# A nanobody against a DUF4440 protein: predict each mutation

The target is the DUF4440 domain-containing protein from Candidatus Koribacter versatilis.

Target sequence: MSSVEDEIRRVEERLRIAQLHCDPKVLDQLLDERMLLLSDGQPYFAKARIMEMYAPHAGPHLKSIHWRDSKIINFGTAAIVICRGEYISDQFNISLEFMRFWLHKGGQWKLIAGTISQPTTD

Starting nanobody and first parent, numbered sequentially from its first residue: EVKLVESGGGLVQPGGSLRLSCAASGSIDSLRLVGWYRQTPGKQRDLVADILFYFLIGYGDSVKGRFTISRDNTKNTVYLQMNSLKPEDTAVYYCYGRDRYGNEYWGQGTQVTVSS

Backbone model:
Amino acid sequence: MSSVEDEIRRVEERLRIAQLHCDPKVLDQLLDERMLLLSDGQPYFAKARIMEMYAPHAGPHLKSIHWRDSKIINFGTAAIVICRGEYISDQFNISLEFMRFWLHKGGQWKLIAGTISQPTTD
Amino acid sequence: EVKLVESGGGLVQPGGSLRLSCAASGSIDSLRLVGWYRQTPGKQRDLVADILFYFLIGYGDSVKGRFTISRDNTKNTVYLQMNSLKPEDTAVYYCYGRDRYGNEYWGQGTQVTVSS
């Protein structure tokens, strides 16, 4: 039987791959219907908007995504992940900071909320 | 303080193309979100396209496949390439930016008219 931490590491990897390949089917499975994303200075983004950001025709052409310095805070049926994400393409390299809120519901983990911020420049 | 100035609007026939430019007077890197909105008389401003963090691009439903947003940080400029223009695209187009603190910046607007 997998630990909560092992389960969270698996859904975090599925999220990374779905973003990298702009896979709307996997993103739809991972994102809760009421999911909200807060980004630096932005109003909240609902699931539909997040799905469009990673649509196959509009999504980024990334070479790689890496989750760094991940910390998982386990609350049993919920978990918080804090990490840095490195997004690498031919045109840019950017480091972003994340807090992701996962909830176990209906037999699976769903991403219910998250934040994205860019650190101040070096 | 960032100031945004649009250019490239004008009169075009249906099916034609225009490229809008938005020049920033401050560093565009201070803006976490940059994009374009449009407004017809009597209506609220509608999202046309935006870019978050260089690569997270969104489009309004009515422009998908016809419009392309891009940014060039070396020129401190955001572009909107508009192809296959329709009379329904007639509007004032505003360059828009939002910094990490939530401050909003709007350009003065540029008129696009698709004649028919």

Both the interfaces and the binding changes below are a computer model's estimates, not laboratory measurements.

## Y54F

Y54 sits in CDR2, one of the nanobody's three binding loops, and packs against target F92 and I94. What happens when the variant loses only the tyrosine hydroxyl?

Prediction: the mutation is tolerated, with no clear change, and the parent stays. F54 keeps I94 but loses F92. The hydroxyl made no hydrogen bond to the target, which may be why it is dispensable.

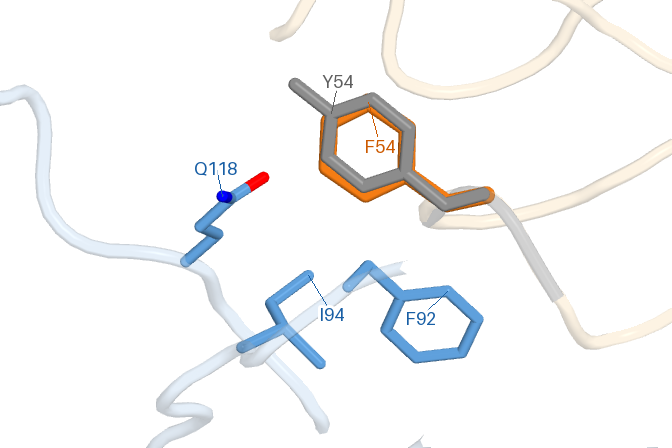
Close-up of Y54F, with the old side chain gray, the new one orange and target residues F92, I94 and Q118 blue. The close-ups each come from a single predicted structure, whose polar contacts are dashed; the text counts only contacts that most of the models share.

## R100I

R100, in CDR3, shares a backbone-to-backbone hydrogen bond with target G41. Can a greasy isoleucine replace this charged residue?

Prediction: a loss, so the parent is kept. I100 packs on target T120, but the G41 hydrogen bond disappears. So do the contacts of binder R32 with target Q118 and of binder L33 with target Q42. Fewer polar contacts probably account for the drop.

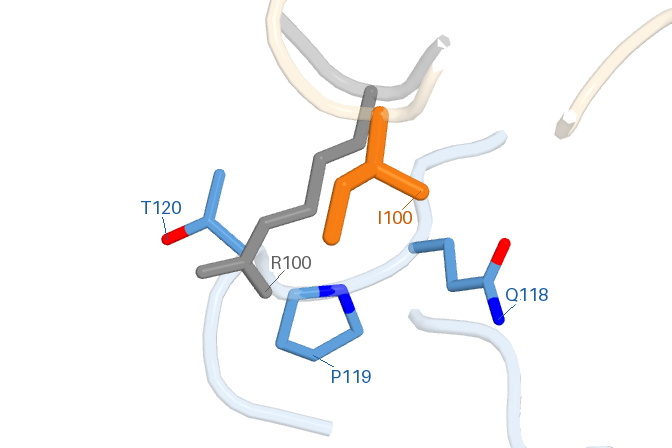
Close-up of R100I, the old binder laid onto the new pose, with target residues Q118, P119 and T120.

## L33H/F55I

L33, in CDR1, packs on target Q42. F55, in CDR2, packs on target P60, Y87, F92, I94 and L96, a largely greasy patch. How does the variant with both mutations compare?

Prediction: the pair is damaging, and the parent stands. H33 adds a hydrogen bond to Q42, and binder R98 gains one to the same residue. I55 keeps most of its patch but loses I94. The smaller, non-aromatic side chain may fill the patch less well, though the pair does not show which mutation costs more.

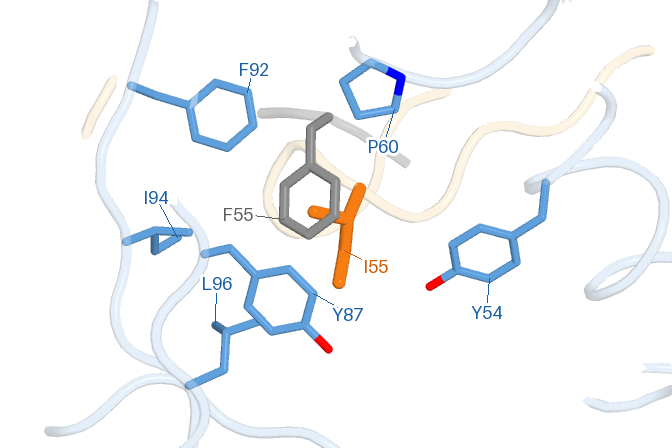
Close-up of F55I, with target residues Y54, P60, Y87, F92, I94 and L96.

## R32H/Y101F

R32, in CDR1, packs on target D40 and Q118, with a salt bridge to D40 and a hydrogen bond to Q118. Y101, in CDR3, only grazes target G41. Does the variant hold on as well with histidine and phenylalanine here?

Prediction: a loss, and neither mutation is carried forward. H32 still hydrogen-bonds to D40 and Q118, but the salt bridge is gone. F101 makes no lasting contact, and binder R100 loses its backbone bond to G41. Histidine is a weaker positive charge than arginine, a plausible cause, but Y101F could contribute.

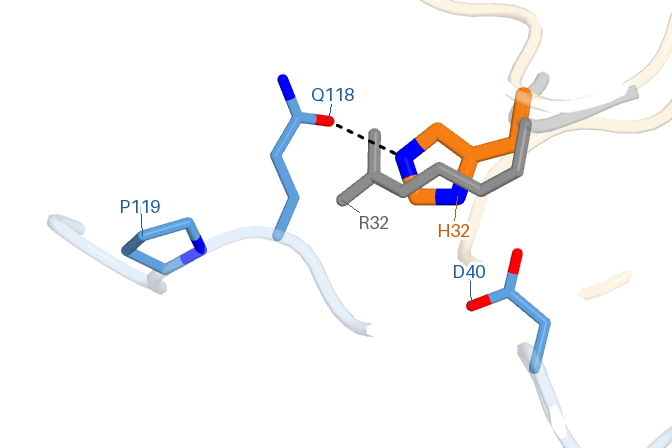
Close-up of R32H, with target residues D40, Q118 and P119.

## F55V

Here F55 changes alone, from a large aromatic side chain to a small greasy one. Its partners in the parent are target P60, Y87, F92, I94 and L96. Does valine cope?

Prediction: no real change, so the parent stays. The nanobody shifts on the target, and V55 now packs on I116 instead of the old patch. Binder L56 picks up R49 and I50 while losing M53. These new contacts may offset the lost ones, but the contacts alone do not settle why this variant holds level.

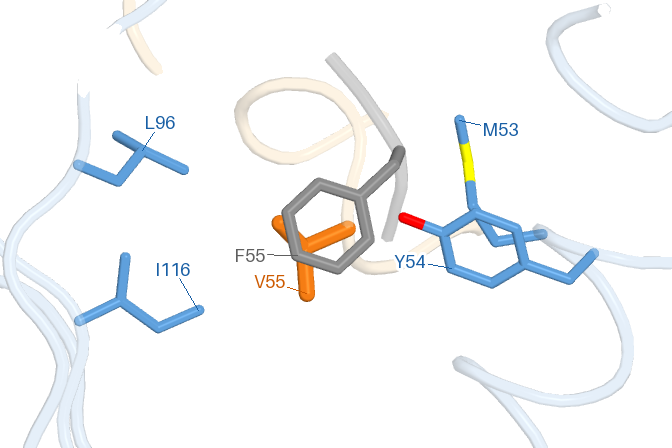
Close-up of F55V, the old binder laid onto the new pose, with target residues M53, Y54, L96 and I116.

## F55L

Leucine is larger than valine and still greasy. Can it stand in for F55 against the same five target residues?

Prediction: the mutation is damaging, and the parent is retained. L55 reaches only Y87 and F92. Binder L33 and R98 lose their packing on Q42, and the backbone bond between binder R100 and target G41 breaks. The thinner contact fits the loss, yet F55V held level, so size and greasiness alone do not explain this position.

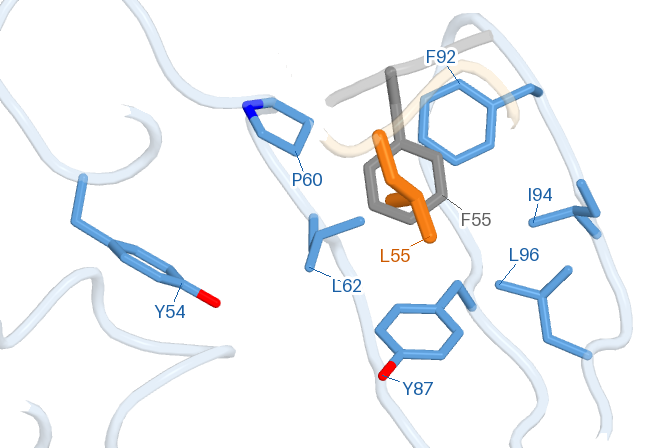
Close-up of F55L, with target residues Y54, P60, L62, Y87, F92, I94 and L96.

## R32L/F55H

This variant takes the charge from R32, which pairs with target D40, and puts a more polar ring at F55, which faces the greasy patch. What do the two mutations do together?

Prediction: a large loss, and the parent remains. The model cannot place this variant reliably, so its new contacts cannot be read. Losing a charge beside an acidic residue and adding polarity beside greasy ones are both likely harms, but their shares are unknown.

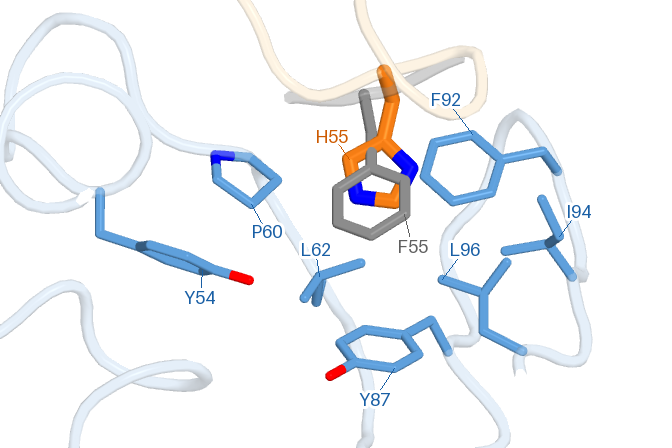
Close-up of F55H, the variant laid onto the earlier design's pose, with target residues Y54, P60, L62, Y87, F92, I94 and L96.

## D50N/L56F

D50, in CDR2, forms a salt bridge with target R49. L56, in the same loop, packs on target M53 and Y54. Does the variant survive a neutral asparagine and a bulkier phenylalanine?

Prediction: the pair is severely damaging, and the parent is unchanged. No dependable placement emerges, so neither new side chain can be assigned contacts. N50 has no charge to pair with R49, a likely part of the problem, but L56F is not separated from it.

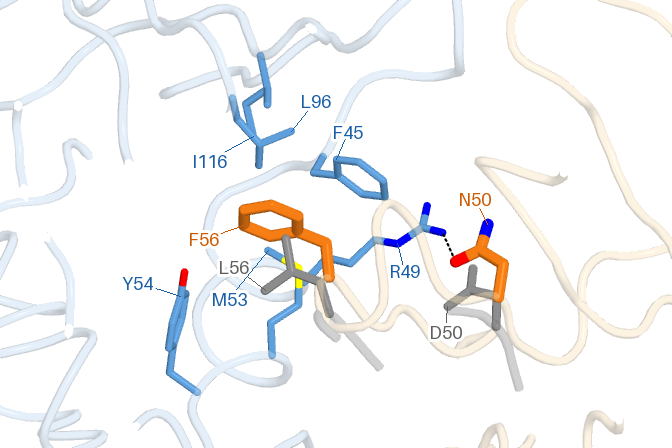
Close-up of L56F and D50N, with target residues F45, R49, M53, Y54, L96 and I116.

## D50Y/R98T

D50 again pairs with target R49. R98, in CDR3, packs on target Q42 and P43 and hydrogen-bonds to the backbone of G41. What follows if they become tyrosine and threonine?

Prediction: another large loss, with the parent kept. Again the modelled position is too uncertain to interpret. Y50 cannot supply the negative charge, and T98 is much shorter than arginine; either change might be responsible.

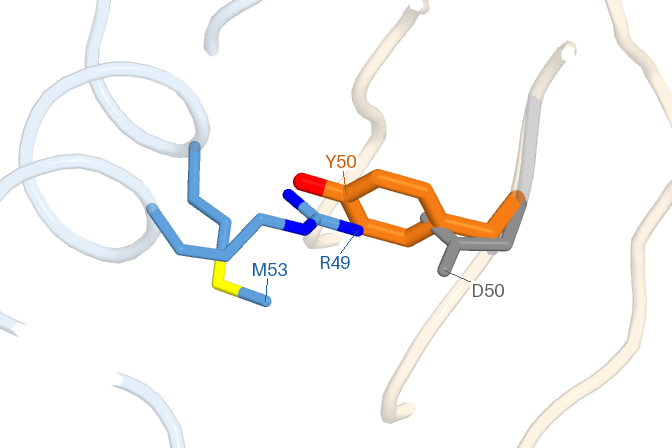
Close-up of D50Y, the variant laid onto the earlier design's pose, with target residues R49 and M53.

## L33H/L56R

L33 packs on target Q42, and L56 packs on target M53 and Y54. How does the variant fare with histidine at 33 and a charged arginine at 56?

Prediction: strongly damaging, so the parent stays in place. The model gives no trustworthy interface. A positive charge where leucine met methionine and tyrosine is a reasonable suspect, but L33H may also contribute.

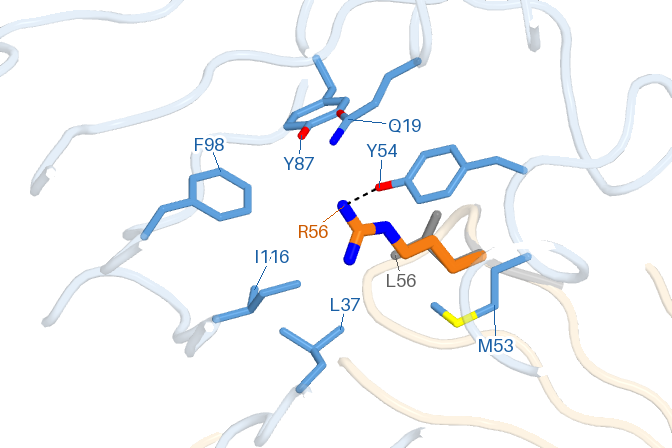
Close-up of L56R, with target residues Q19, L37, M53, Y54, Y87, F98 and I116.

## F53Y

F53, in CDR2, packs on target L96, I116, S117 and Q118. The mutation keeps the ring and adds a hydroxyl. Is that useful here?

Prediction: a gain, and this variant becomes the new parent. Y53 hydrogen-bonds to D40 and to the backbones of D40 and I116, while packing on S39, D40, I94, L96, I116 and Q118. Binder R100 also comes to pack on T120. The added hydroxyl likely helps because this spot offers polar partners beside greasy ones.

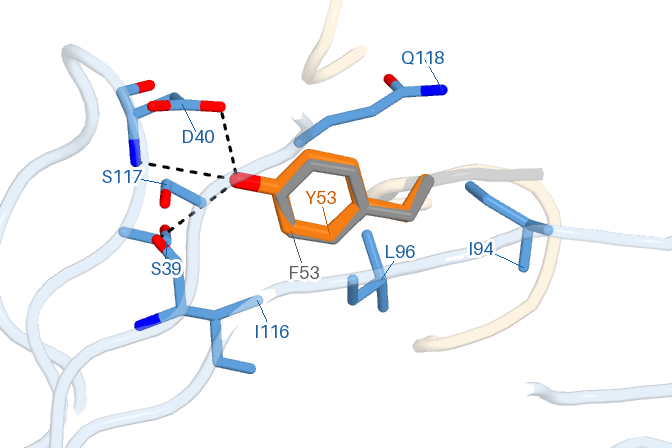
Close-up of F53Y, with target residues S39, D40, I94, L96, I116, S117 and Q118.

## L33G/R100N

In the new parent, L33 packs on target Q42 and R100 on target T120. What does the variant lose with glycine and asparagine?

Prediction: a large loss, and the F53Y parent stands. G33 makes no steady contact, N100 only brushes Q118, and binder Y53 no longer packs on D40. Both replacements are smaller, which fits the lost packing, but the pair cannot be split.

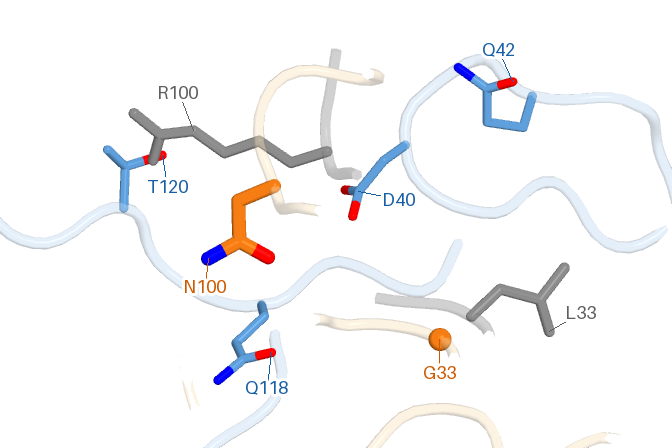
Close-up of R100N and L33G, with target residues D40, Q42, Q118 and T120.

## Y54G/G58Y

Y54 packs on target F92 and I94, while G58, later in CDR2, just brushes target R49 and E52. This variant removes one side chain and adds another. Is the exchange worthwhile?

Prediction: the pair is advantageous, and both mutations enter the parent. G54 touches nothing steadily, while Y58 packs on R49 and E52, and binder Y53 gains S117. The new aromatic contact probably outweighs the lost one, though neither mutation was tried alone in this parent.

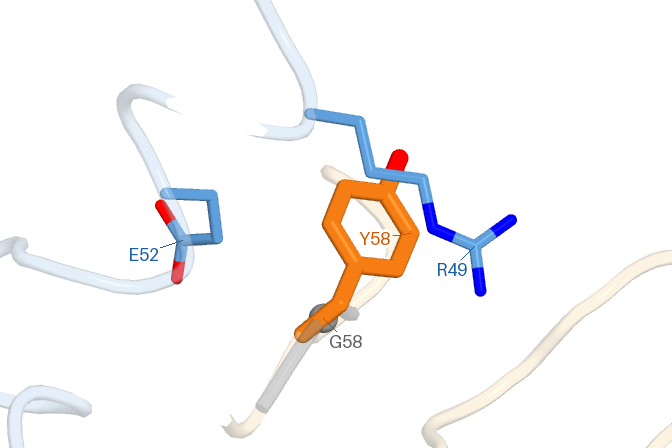
Close-up of G58Y, with target residues R49 and E52.

## D50E/N103R

D50 holds its salt bridge with target R49. N103, in CDR3, has no steady target contact. Does the variant with a longer acid and a new positive charge differ?

Prediction: the pair is tolerated at about the parent's level, so nothing is carried forward. E50 keeps the salt bridge and adds packing and a hydrogen bond to Y44. Binder L52 loses S39 and F45, and R98 loses P43. R103 still touches nothing steadily. Preserved charge pairing and offsetting contacts fit this result.

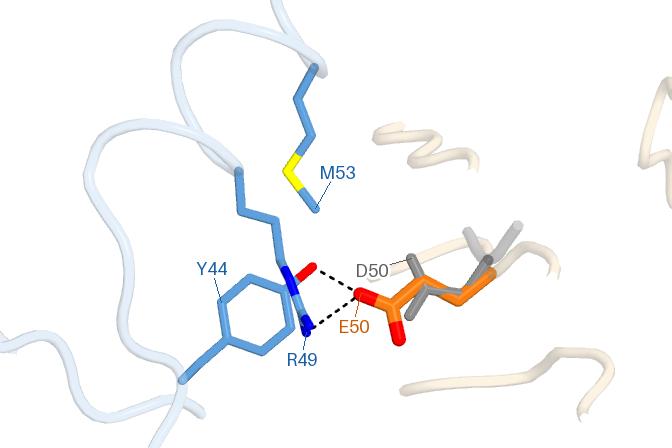
Close-up of D50E, with target residues Y44, R49 and M53.

## R32Q/R100N

In this parent, R32 packs on target D40 and Q118 and hydrogen-bonds to the backbone of Q118. R100 packs on target T120. Can two neutral polar residues replace these arginines?

Prediction: a large loss, leaving the parent as it was. Q32 keeps only D40, N100 barely meets Q118, and binder Y53 loses its hydrogen bond to D40. Removing two positive charges near an acidic residue may explain it, without showing which matters more.

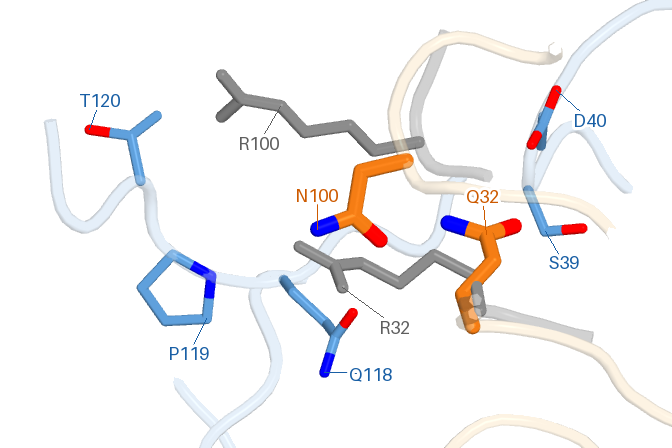
Close-up of R32Q and R100N, with target residues S39, D40, Q118, P119 and T120.

## R100K

R100 packs on target T120. Is lysine, also long and positively charged, an adequate substitute?

Prediction: tolerated, with no meaningful gain or loss; the parent stays. K100 still packs on T120. Similar length and the same charge are the likely reasons.

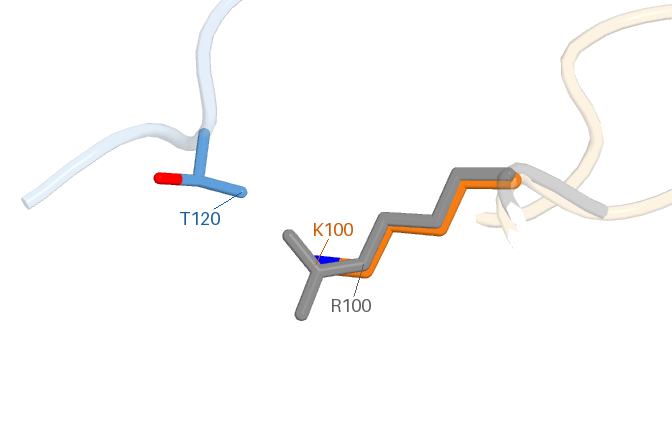
Close-up of R100K, with target residue T120.

## D29N/R100K

D29, in CDR1, has no steady target contact, and R100 packs on target T120. Does adding D29N alter the picture for lysine?

Prediction: this variant is also about level with the parent, which is kept. N29 remains out of contact, and K100 now only skims D40 and T120. The distance of residue 29 from the target fits its small effect.

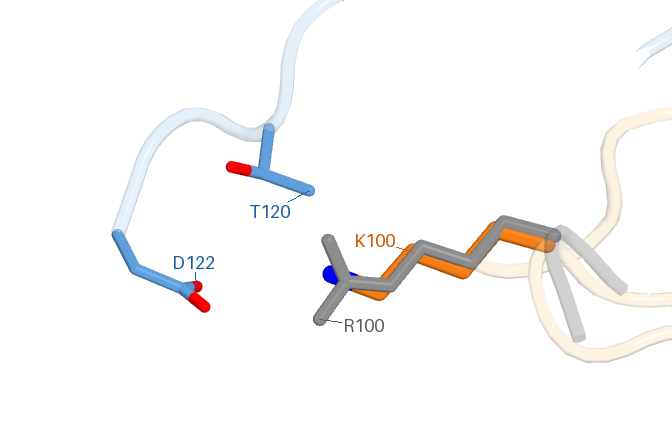
Close-up of R100K in the variant that also carries D29N, with target residues T120 and D122.

## D50E/Y101F

D50 makes the salt bridge with target R49, while Y101 has no steady contact in this parent. What does the variant do with glutamate and phenylalanine?

Prediction: tolerated, with no clear change, so the parent remains. E50 keeps the R49 salt bridge and again bonds to Y44, while F101 merely grazes Q42. As before, binder L52 and R98 give up some contacts. Keeping the negative charge probably matters more than its exact reach.

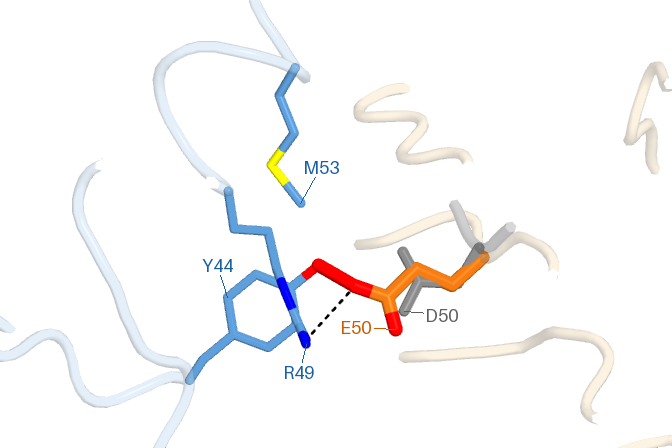
Close-up of D50E, with target residues Y44, R49 and M53.

## The final design

The best design carries F53Y, Y54G and G58Y. It has a large predicted gain over the starting nanobody, with moderate confidence in its modelled interface.

Final nanobody sequence: EVKLVESGGGLVQPGGSLRLSCAASGSIDSLRLVGWYRQTPGKQRDLVADILYGFLIYYGDSVKGRFTISRDNTKNTVYLQMNSLKPEDTAVYYCYGRDRYGNEYWGQGTQVTVSS

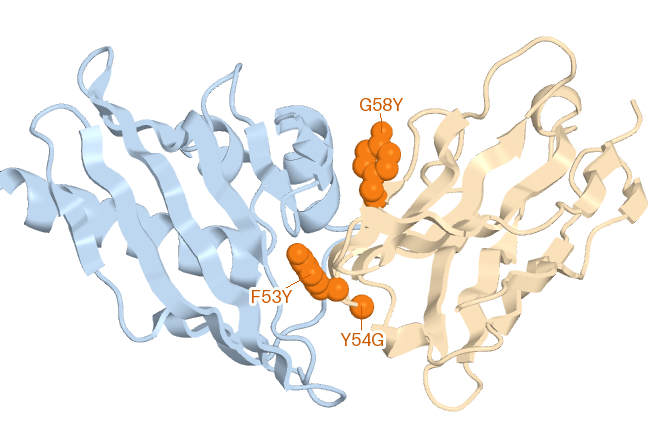
The whole final complex, with the target pale blue, the binder pale orange and the side chains that differ from the start shown as orange spheres.

## What this target wants from a binder

The predictions favor a CDR2-centered interface. At binder position 53, they favor tyrosine: an aromatic ring for target L96 and I116, plus a hydroxyl for polar partners around D40. At 58, tyrosine over target R49 and E52 looks useful, although its gain came together with Y54G. Position 54 seems to need little, since phenylalanine was tolerated and glycine appears in the best design.

Position 50 appears to want a negative charge facing target R49. Glutamate was tolerated in two pairs, while both variants with an uncharged residue there suffered large losses alongside other mutations. Position 55 is best left as phenylalanine against the greasy patch: leucine alone was damaging, though valine held level by shifting the pose. Leucine at 56 suits target M53 and Y54, and the pairs that replaced it did badly.

Near target D40 and Q118, arginine at 32 looks valuable, as every pair that replaced it lost. At 100, arginine or lysine is favored; isoleucine alone was damaging, and asparagine appeared only in pairs with large losses. The main things to avoid, then, are losing the charges at 32, 50 and 100, and putting polar or charged side chains against the greasy patch, with the caution that much of this evidence comes from paired mutations.